# Designing a minibinder against a Lacticaseibacillus prophage lysin

How can a small helical protein grip a surface that mixes charged, polar and greasy groups? Burying nonpolar side chains is favorable, but polar groups that lose their water need new partners. Our target, prophage lp2 protein 56, a lysin from Lacticaseibacillus, poses this problem across a site formed largely by loops.

Target sequence, possibly one domain of the protein: MTLNGIDVSSHNPLDLTKVPGDFAIIKATEGTSYTNPLMANHIKQAKAAGKLFGLYHYQTTADPVAEAKYFLSKSQPYVGQGILALDFEAAGLLNSAGPAKALKFLQYIQQQTGVRMFLYISLSPANTLNWSSVAKTYPLWVAQYNSMATVNGYQTRALNGTPKYWGKALLHQYTSAGRLAGYAGNLDLDRFDGDKALWAAWARGSVAAPAKPATSSPAKVATPAVTWHKETGTFTPDRAINLRTAASTSGKLIAVIKAGQQIKYDAFAYAGGYVWLRQPRSGGSFGYLASGNASGNKRLNYWGKFS

Starting binder, 72 residues: EDFIDGIIDFLLKEFGEKLKNYSREELRKILEEADEYASKNPDNFEAFYKFLVEKLGIKLDERVRRVIMKQF

Structure prediction before any mutation:
């Protein structure tokens, strides 16, 4: 199963409702201060056309965490709705220190949102720099065209070569000279190696983790630290909620808590876009359940009643 | 239409004055040599690019380097 789409920025002042395709990956931000003036309109157009969408950030040589904070300041309303991508091609980044700077950005976004971003990079630096730390967690959006010839319609090209650290790419930008009905200009054409359900799962941060899941012990080093706030109470869900071995949607399922089933908790935390409750269990272990959506350290709603 | 022709067209468009002493056939032979050299190297783009720059005797800017890089 494959999907066909484009990626766009302010250099492509097109109407996404007028062009064919399954998805559009839209530039959000660059560095610590630039926002794509067409981002909001292109998101609106993608939704109106029934297209999947994503947002990307063009990384510079500024502090990676500062850039990630800026990206979230503009993309946060759309987290969970579209995939996220890091555009890693600036000349000052394509060196032996680059993968660590990408990793800092990617880890910050994952810690704040629960979403694993795609790394966009050309095949050559994907194979000549050490991407081992990135590739084990974050999927690849590879750029490699093999030809400069115009591509009329979604005529995909095969990737010539193999991403050394990823083995394969889920996204392939196969031309910058694409021509589609409804826009008079060159477009970047992309192929997604999956279906709409897989795209939505990446967007929500619900793709299964490749590392072993956390047990009742603290999570492995690869997961962001979670800050627990002491608070004792009882939560009564208004819906079925998964009880897990960690404050993460990747935590192993312990049980499904039914609507109306009371849960005593002794702490809460903001993690992965949720407000997690910690349930003390017999034997000194804990269960974890989401009690509502969160944005950073702010609860957005309640999935039940507290007492 | 092919990989080599695309790079030739791009180079002539961007650097025609600096490359005016080369025929298209000469440029194709140079690029075919660069491609053959690169095929024997684990870092095929870097090998191709360095060979090309050395043979042509010109320094290509970073934008041009990135355009060529995306062909690999």
């Amino acid at each position: 199963m494959t999907l066909n789409g484009i990626d766009v920025s302010s250099h492509n002042p097109l109407d996404l409702t007028k062009v064919p395709g399954d998805f559009a990956i839209i530039k959000a931000t660059e560095g610590t201060s630039y926002t794509n003036p067409l981002m909001a309109n292109h998101i609106k157009q993608a939704k109106a056309a029934g297209k999947l969408f994503g947002l990307y950030h063009y990384q510079t040589t500024a502090d990676p965490v500062a850039e990630a904070k800026y990206f979230l300041s503009k993309s946060q309303p759309y987290v969970g709705q579209g995939i996220l991508a890091l555009d890693f091609e600036a000349a000052g980044l394509l060196n032996s220190a680059g993968p660590a700077k990408a990793l800092k950005f990617l880890q910050y976004i994952q810690q704040q949102t629960g979403v694993r971003m795609f790394l966009y990079i050309s095949l050559s630096p994907a194979n000549t720099l050490n991407w081992s730390s990135v590739a084990k967690t974050y999927p690849l959006w590879v750029a490699q065209y093999n030809s400069m010839a115009t591509v009329n319609g979604y005529q995909t090209r095969a990737l010539n070569g193999t991403p050394k650290y990823w083995g394969k790419a889920l996204l392939h930008q196969y031309t910058s000279a694409g021509r589609l009905a409804g826009y008079a200009g060159n477009l970047d054409l992309d192929r997604f190696d999956g279906d709409k359900a897989l795209w939505a799962a990446w967007a929500r941060g619900s793709v299964a983790a490749p590392a072993k899941p956390a047990t009742s012990s603290p999570a492995k080093v690869a997961t962001p630290a979670v800050t627990w706030h002491k608070e004792t109470g009882t939560f009564t869900p208004d819906r079925a909620i998964n009880l897990r071995t960690a404050a993460s949607t990747s935590g192993k399922l312990i049980a499904v808590i039914k609507a109306g089933q009371q849960i005593k908790y002794d702490a809460f935390a903001y993690a992965g876009g949720y407000v997690w409750l910690r349930q003390p269990r017999s034997g000194g272990s804990f269960g974890y359940l989401a009690s509502g959506n969160a944005s950073g350290n702010k609860r957005l709603n309640y999935w039940g009643k507290f007492s | 239409e092919d990989f080599i022709d695309g790079i030739i067209d791009f180079l002539l468009k961007e650097f025609g004055e600096k490359l005016k002493n080369y025929s298209r056939e000469e440029l194709r032979k140079i690029l075919e040599e660069a491609d053959e050299y690169a095929s024997k190297n684990p870092d095929n783009f870097e090998a191709f690019y360095k060979f090309l720059v050395e043979k042509l005797g010109i320094k290509l800017d970073e934008r041009v380097r990135r355009v060529i890089m995306k062909q690999f």

All structures here are computed, and every verdict on binding is a prediction drawn from a modeled interface rather than a measurement. Each trial mutates the working design, the best binder so far.

## Trial 1: E1→H and Q71→L

With E1→H and Q71→L, predicted binding goes down. The binder's N-terminal E1 only grazes the target, but Q71, in helix 4, rests against target Y145 and M148 and hydrogen-bonds to the S147 backbone. Leucine's side chain cannot make that bond, which may matter, though the variant has no reliable pose to inspect. Both mutations are dropped.

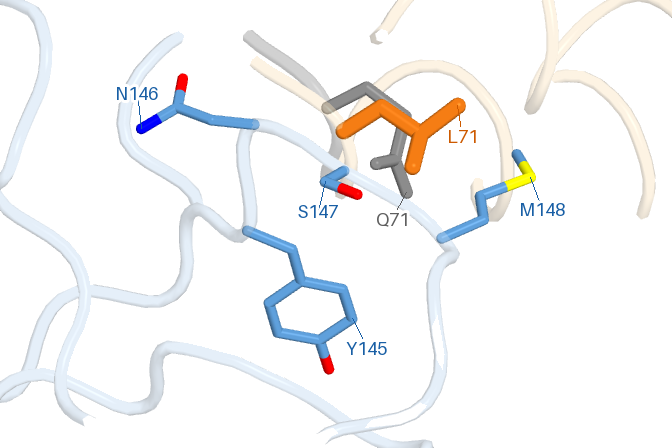
Q71→L near target Y145, S147 and M148, with the variant overlaid on the earlier pose (old side chain gray, new orange, target residues blue). Each close-up shows one of several predicted models, with close polar atoms joined by dashes; a bond that most other predictions lack is treated as absent in the text.

## Trial 2: E1→H, M69→L and Q71→L

Given E1→H, M69→L and Q71→L, the complex is expected to be more stable. Only M69→L, in helix 4, separates this from trial 1, so it makes the difference in this background. Leucine touches the same target residues as methionine, L94, S122 and P125; its less flexible side chain may fit them better.

H1 makes no lasting contact, while L71 lies against target S147 and M148. The pose shifts: binder E62 and F72 lose contacts, but N44 gains a hydrogen bond to target S124, and R65 to the E89 backbone. All three mutations enter the working design.

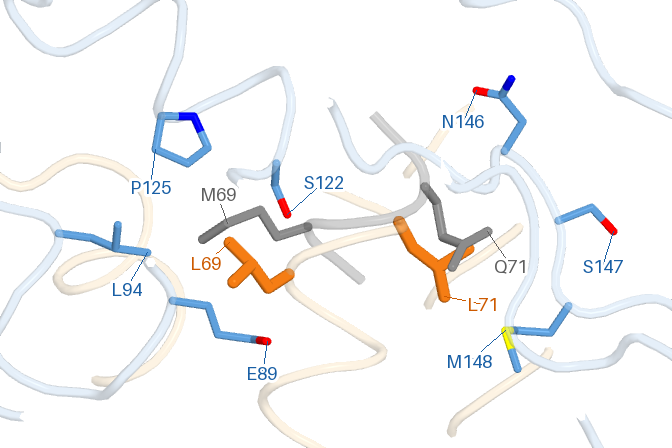
M69→L and Q71→L with target L94, S122, P125, S147 and M148.

## Trial 3: L69→M, K70→M and L71→M

With L69→M, K70→M and L71→M in helix 4, the binder likely ranks far below the working design. Binder K70 forms a salt bridge with target E89, hydrogen-bonds to Y120 and pairs its backbone with that of Y145. Methionine lacks the charged tip, a plausible cause, but both flanking leucines change too and no dependable pose emerges. None is kept.

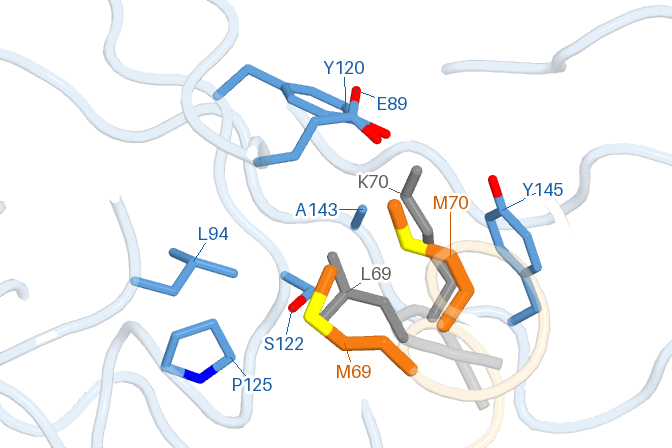
K70→M and L69→M among target E89, L94, Y120, P125 and Y145.

## Trial 4: R66→N and K70→E

Predicted binding falls sharply with R66→N and K70→E. Both original helix 4 residues are positive and contact target E89. Removing one charge and reversing the other probably turns attraction into repulsion, although the model cannot place this variant with confidence. The working design stands.

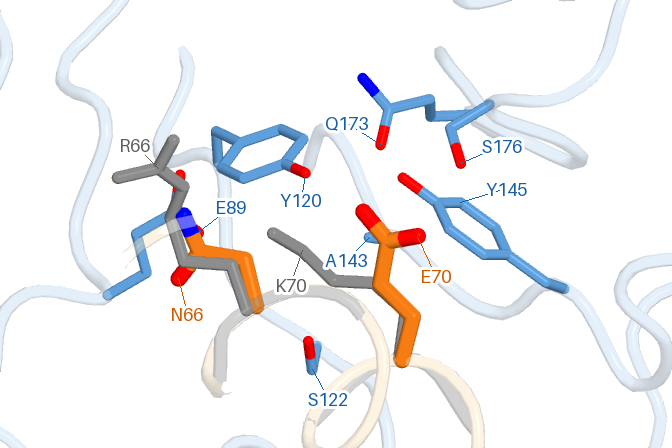
K70→E and R66→N, overlaid on the earlier pose, near target E89, Y120 and Y145.

## Trial 5: G6→P and R66→K

Once the binder acquires G6→P and R66→K, the modeled complex is much more stable. In helix 1, G6 has no steady partner, whereas proline's ring meets target N146. K66 preserves arginine's charge and its contact with target E89. Either the added packing or lysine's slimmer tip could contribute; the trial cannot separate them. Both are carried forward.

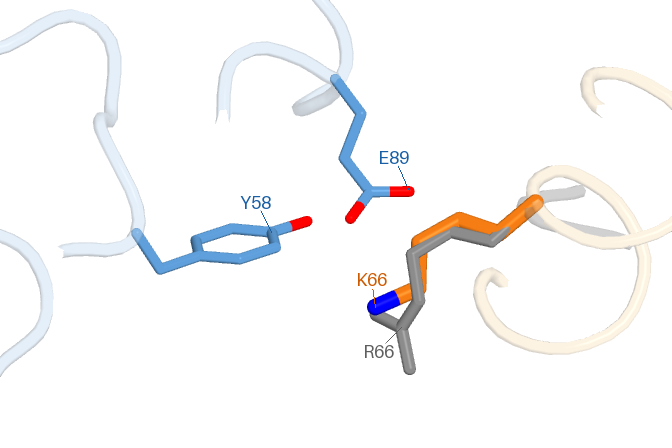
R66→K beside target Y58 and E89.

## Trial 6: E46→D and R65→Q

Carrying E46→D and R65→Q, the binder is predicted to rank well below the working design. Binder E46, in helix 3, leans on target L94, while R65 in helix 4 bonds to the E89 backbone and touches A91. Neither shorter replacement holds a contact, suggesting that reach matters. Binder N44 also loses target S124 and T128, despite new packing by F45. We discard both.

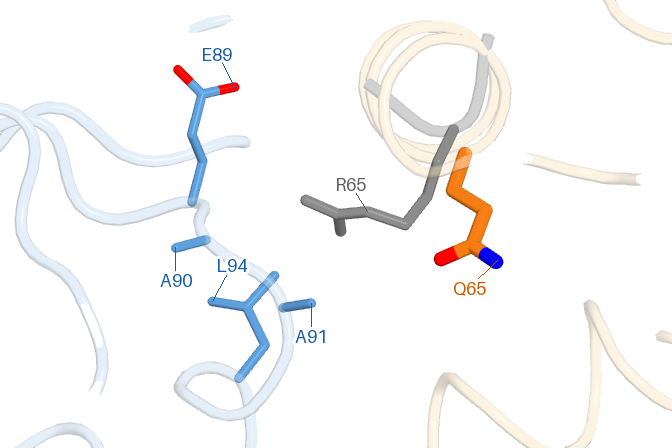
R65→Q near target E89, A91 and L94.

## Trial 7: K66→Y and K70→Q

Under K66→Y and K70→Q, computed binding drops steeply. Binder Y66 gains hydrogen bonds to target Y145, Q173 and D188. Q70 keeps the bonds to Y120 and the Y145 backbone and adds one to S122, but the E89 salt bridge disappears. Extra neutral bonds apparently cannot replace positive charge here. Both lysines stay.

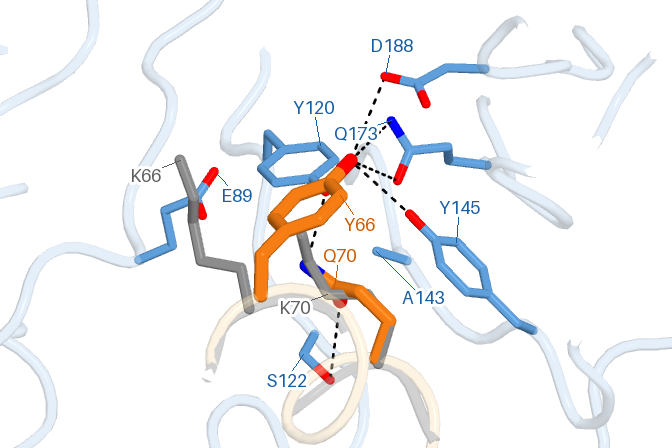
K70→Q and K66→Y with target E89, Y120, Y145, Q173 and D188.

## Trial 8: P6→I and R65→Y

P6→I and R65→Y should leave the complex far less stable. Isoleucine only brushes target N146, where proline sits snugly. Tyrosine retains the A91 contact but loses arginine's bond to the E89 backbone. Binder F10 also leaves target M148, so the damage may extend beyond the mutated sites. Neither is retained.

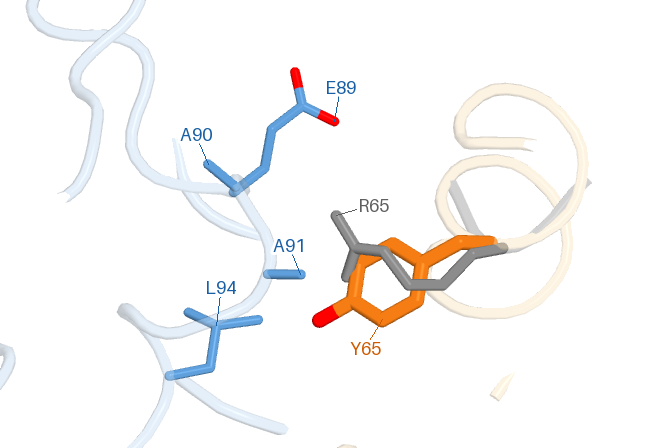
R65→Y beside target E89, A90 and A91.

## Trial 9: N44→S, R65→W and L71→M

With N44→S, R65→W and L71→M, the binder likely falls far behind the working design. Serine may be too short to inherit the bond from N44, in helix 3, to target S124. Tryptophan removes the charge near target E89, and methionine alters the shape facing N146, S147 and M148. Without a trustworthy pose, the cause stays open. All are dropped.

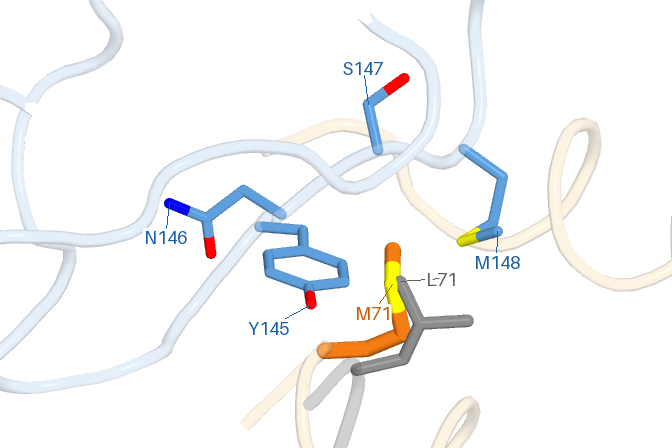
L71→M near target N146, S147 and M148.

## Trial 10: K66→N, L69→E and L71→F

Expected binding declines greatly with K66→N, L69→E and L71→F. Helix 4 loses a positive charge beside target E89, puts a carboxylate where leucine meets L94 and P125, and gains bulk near M148. Burying that acid is probably costly, but no firm pose is available to check. The working design is unchanged.

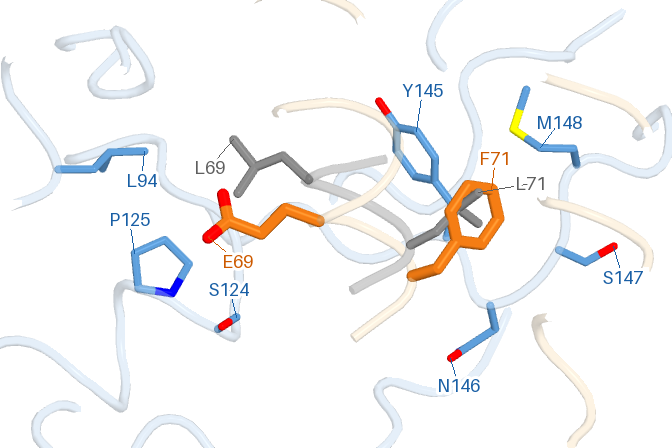
L71→F and L69→E near target L94, P125, S147 and M148.

## Trial 11: D43→P and L69→M

Assuming D43→P and L69→M, the complex is predicted to be less stable. Binder loop residue D43 touches target N95; proline merely skims L94 and L129, and neighboring N44 loses its bond to S124. M69 keeps target L94 and S122 but misses P125. This fits the preference for leucine in trial 2, though proline may share the blame. Neither advances.

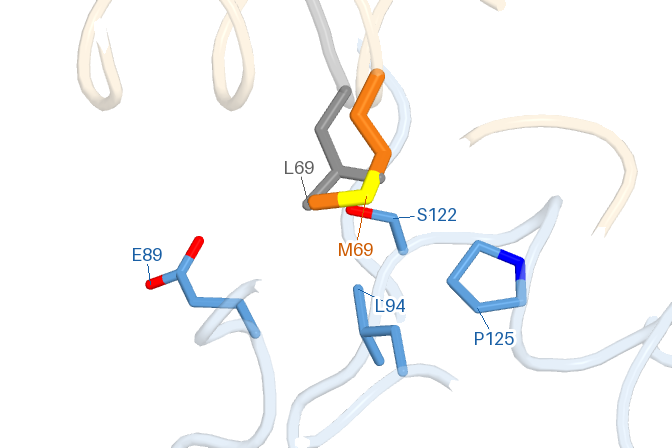
L69→M with target L94, S122 and P125.

## Trial 12: F10→E and L71→Y

With F10→E and L71→Y, the binder probably ranks far beneath the working design. F10, in helix 1, and L71 both press against target M148. A charged glutamate should suit that greasy side chain poorly, and tyrosine may crowd it, but the variant's placement is too uncertain to tell. Both are set aside.

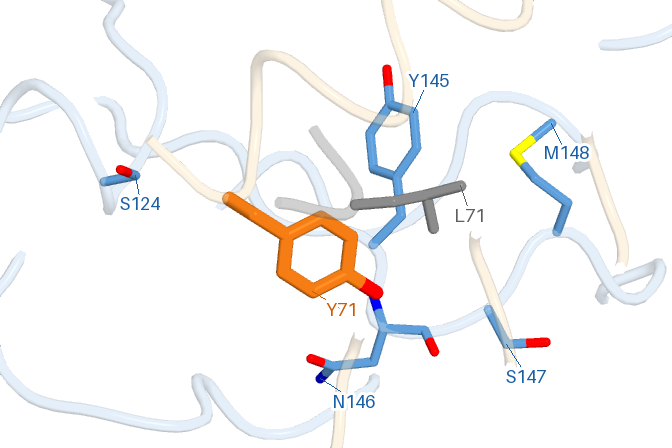
L71→Y, overlaid on the earlier pose, near target N146, S147 and M148.

## Trial 13: P42→E, E62→R and L71→Y

Modeled binding goes down markedly with P42→E, E62→R and L71→Y. Binder positions 42, in a loop, and 62, in helix 4, start with only glancing contacts. E42 now touches target S96, while R62 forms a salt bridge with E30 but approaches the like-charged K27. Y71 bonds to the target's S147 and M148 backbone, yet binder F10 and V67 lose M148, and N44 its bond to S124. These costs seemingly outweigh the gains, and nothing is kept.

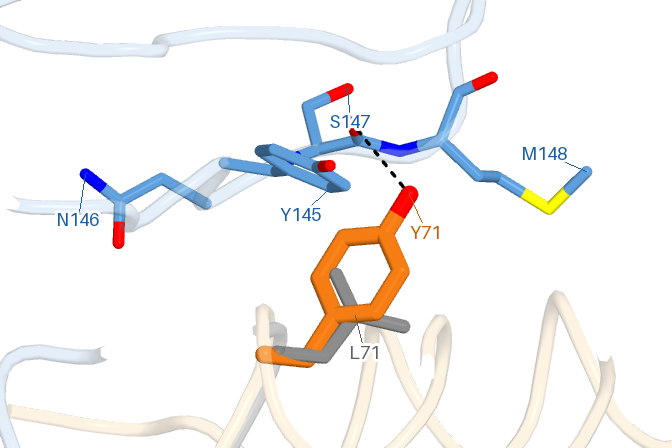
L71→Y against target Y145, S147 and M148.

## Trial 14: P6→Q and N44→D

After P6→Q and N44→D, the computed complex is much less stable. Binder Q6 trades packing on target N146 for hydrogen bonds to S147 and the backbone of M148 and A149. D44, lacking asparagine's amide donor, loses target S124 and T128. The pose shifts and binder L69 leaves target L94, so the new bonds may come at the expense of the wider fit. Both are dropped.

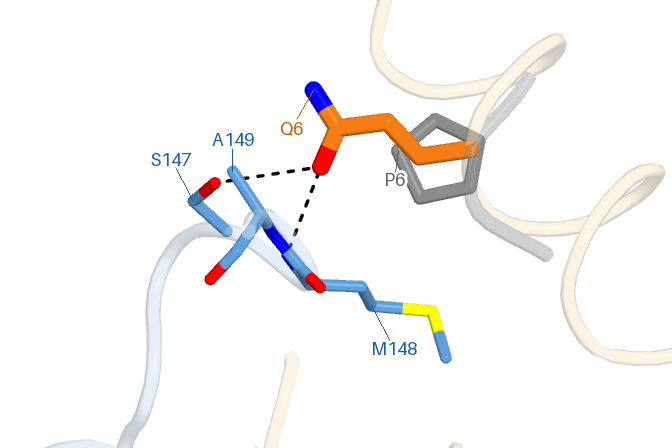
P6→Q near target S147, M148 and A149, with the old binder overlaid on the new pose.

## What this target wants

The best design comes from trial 5 and carries E1→H, G6→P, R66→K, M69→L and Q71→L. It is predicted to bind far better than the start, with a confidently modeled interface.

Final sequence: HDFIDPIIDFLLKEFGEKLKNYSREELRKILEEADEYASKNPDNFEAFYKFLVEKLGIKLDERVRKVILKLF

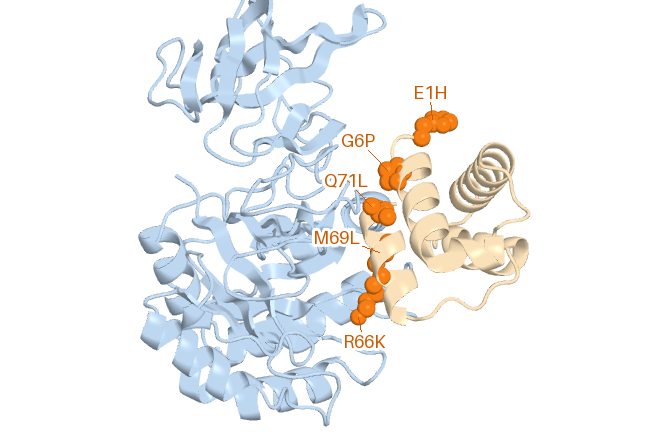
The final complex, with the target pale blue, the binder pale orange and side chains that differ from the start as orange spheres.

The predictions favor positive side chains on helix 4 around target E89: K70 for the salt bridge, K66 alongside, and R65 reaching the backbone. They favor leucine at binder position 69, against target L94 and P125, and nonpolar F10, V67 and L71 around M148. At the edges, binder P6 supplies compact packing on target N146, and N44 an amide for S124.

They disfavor removing positive charge near target E89, placing acids against nonpolar patches, and trading established packing for extra hydrogen bonds. Because the mutations come in groups, most of these preferences remain inferences about individual positions.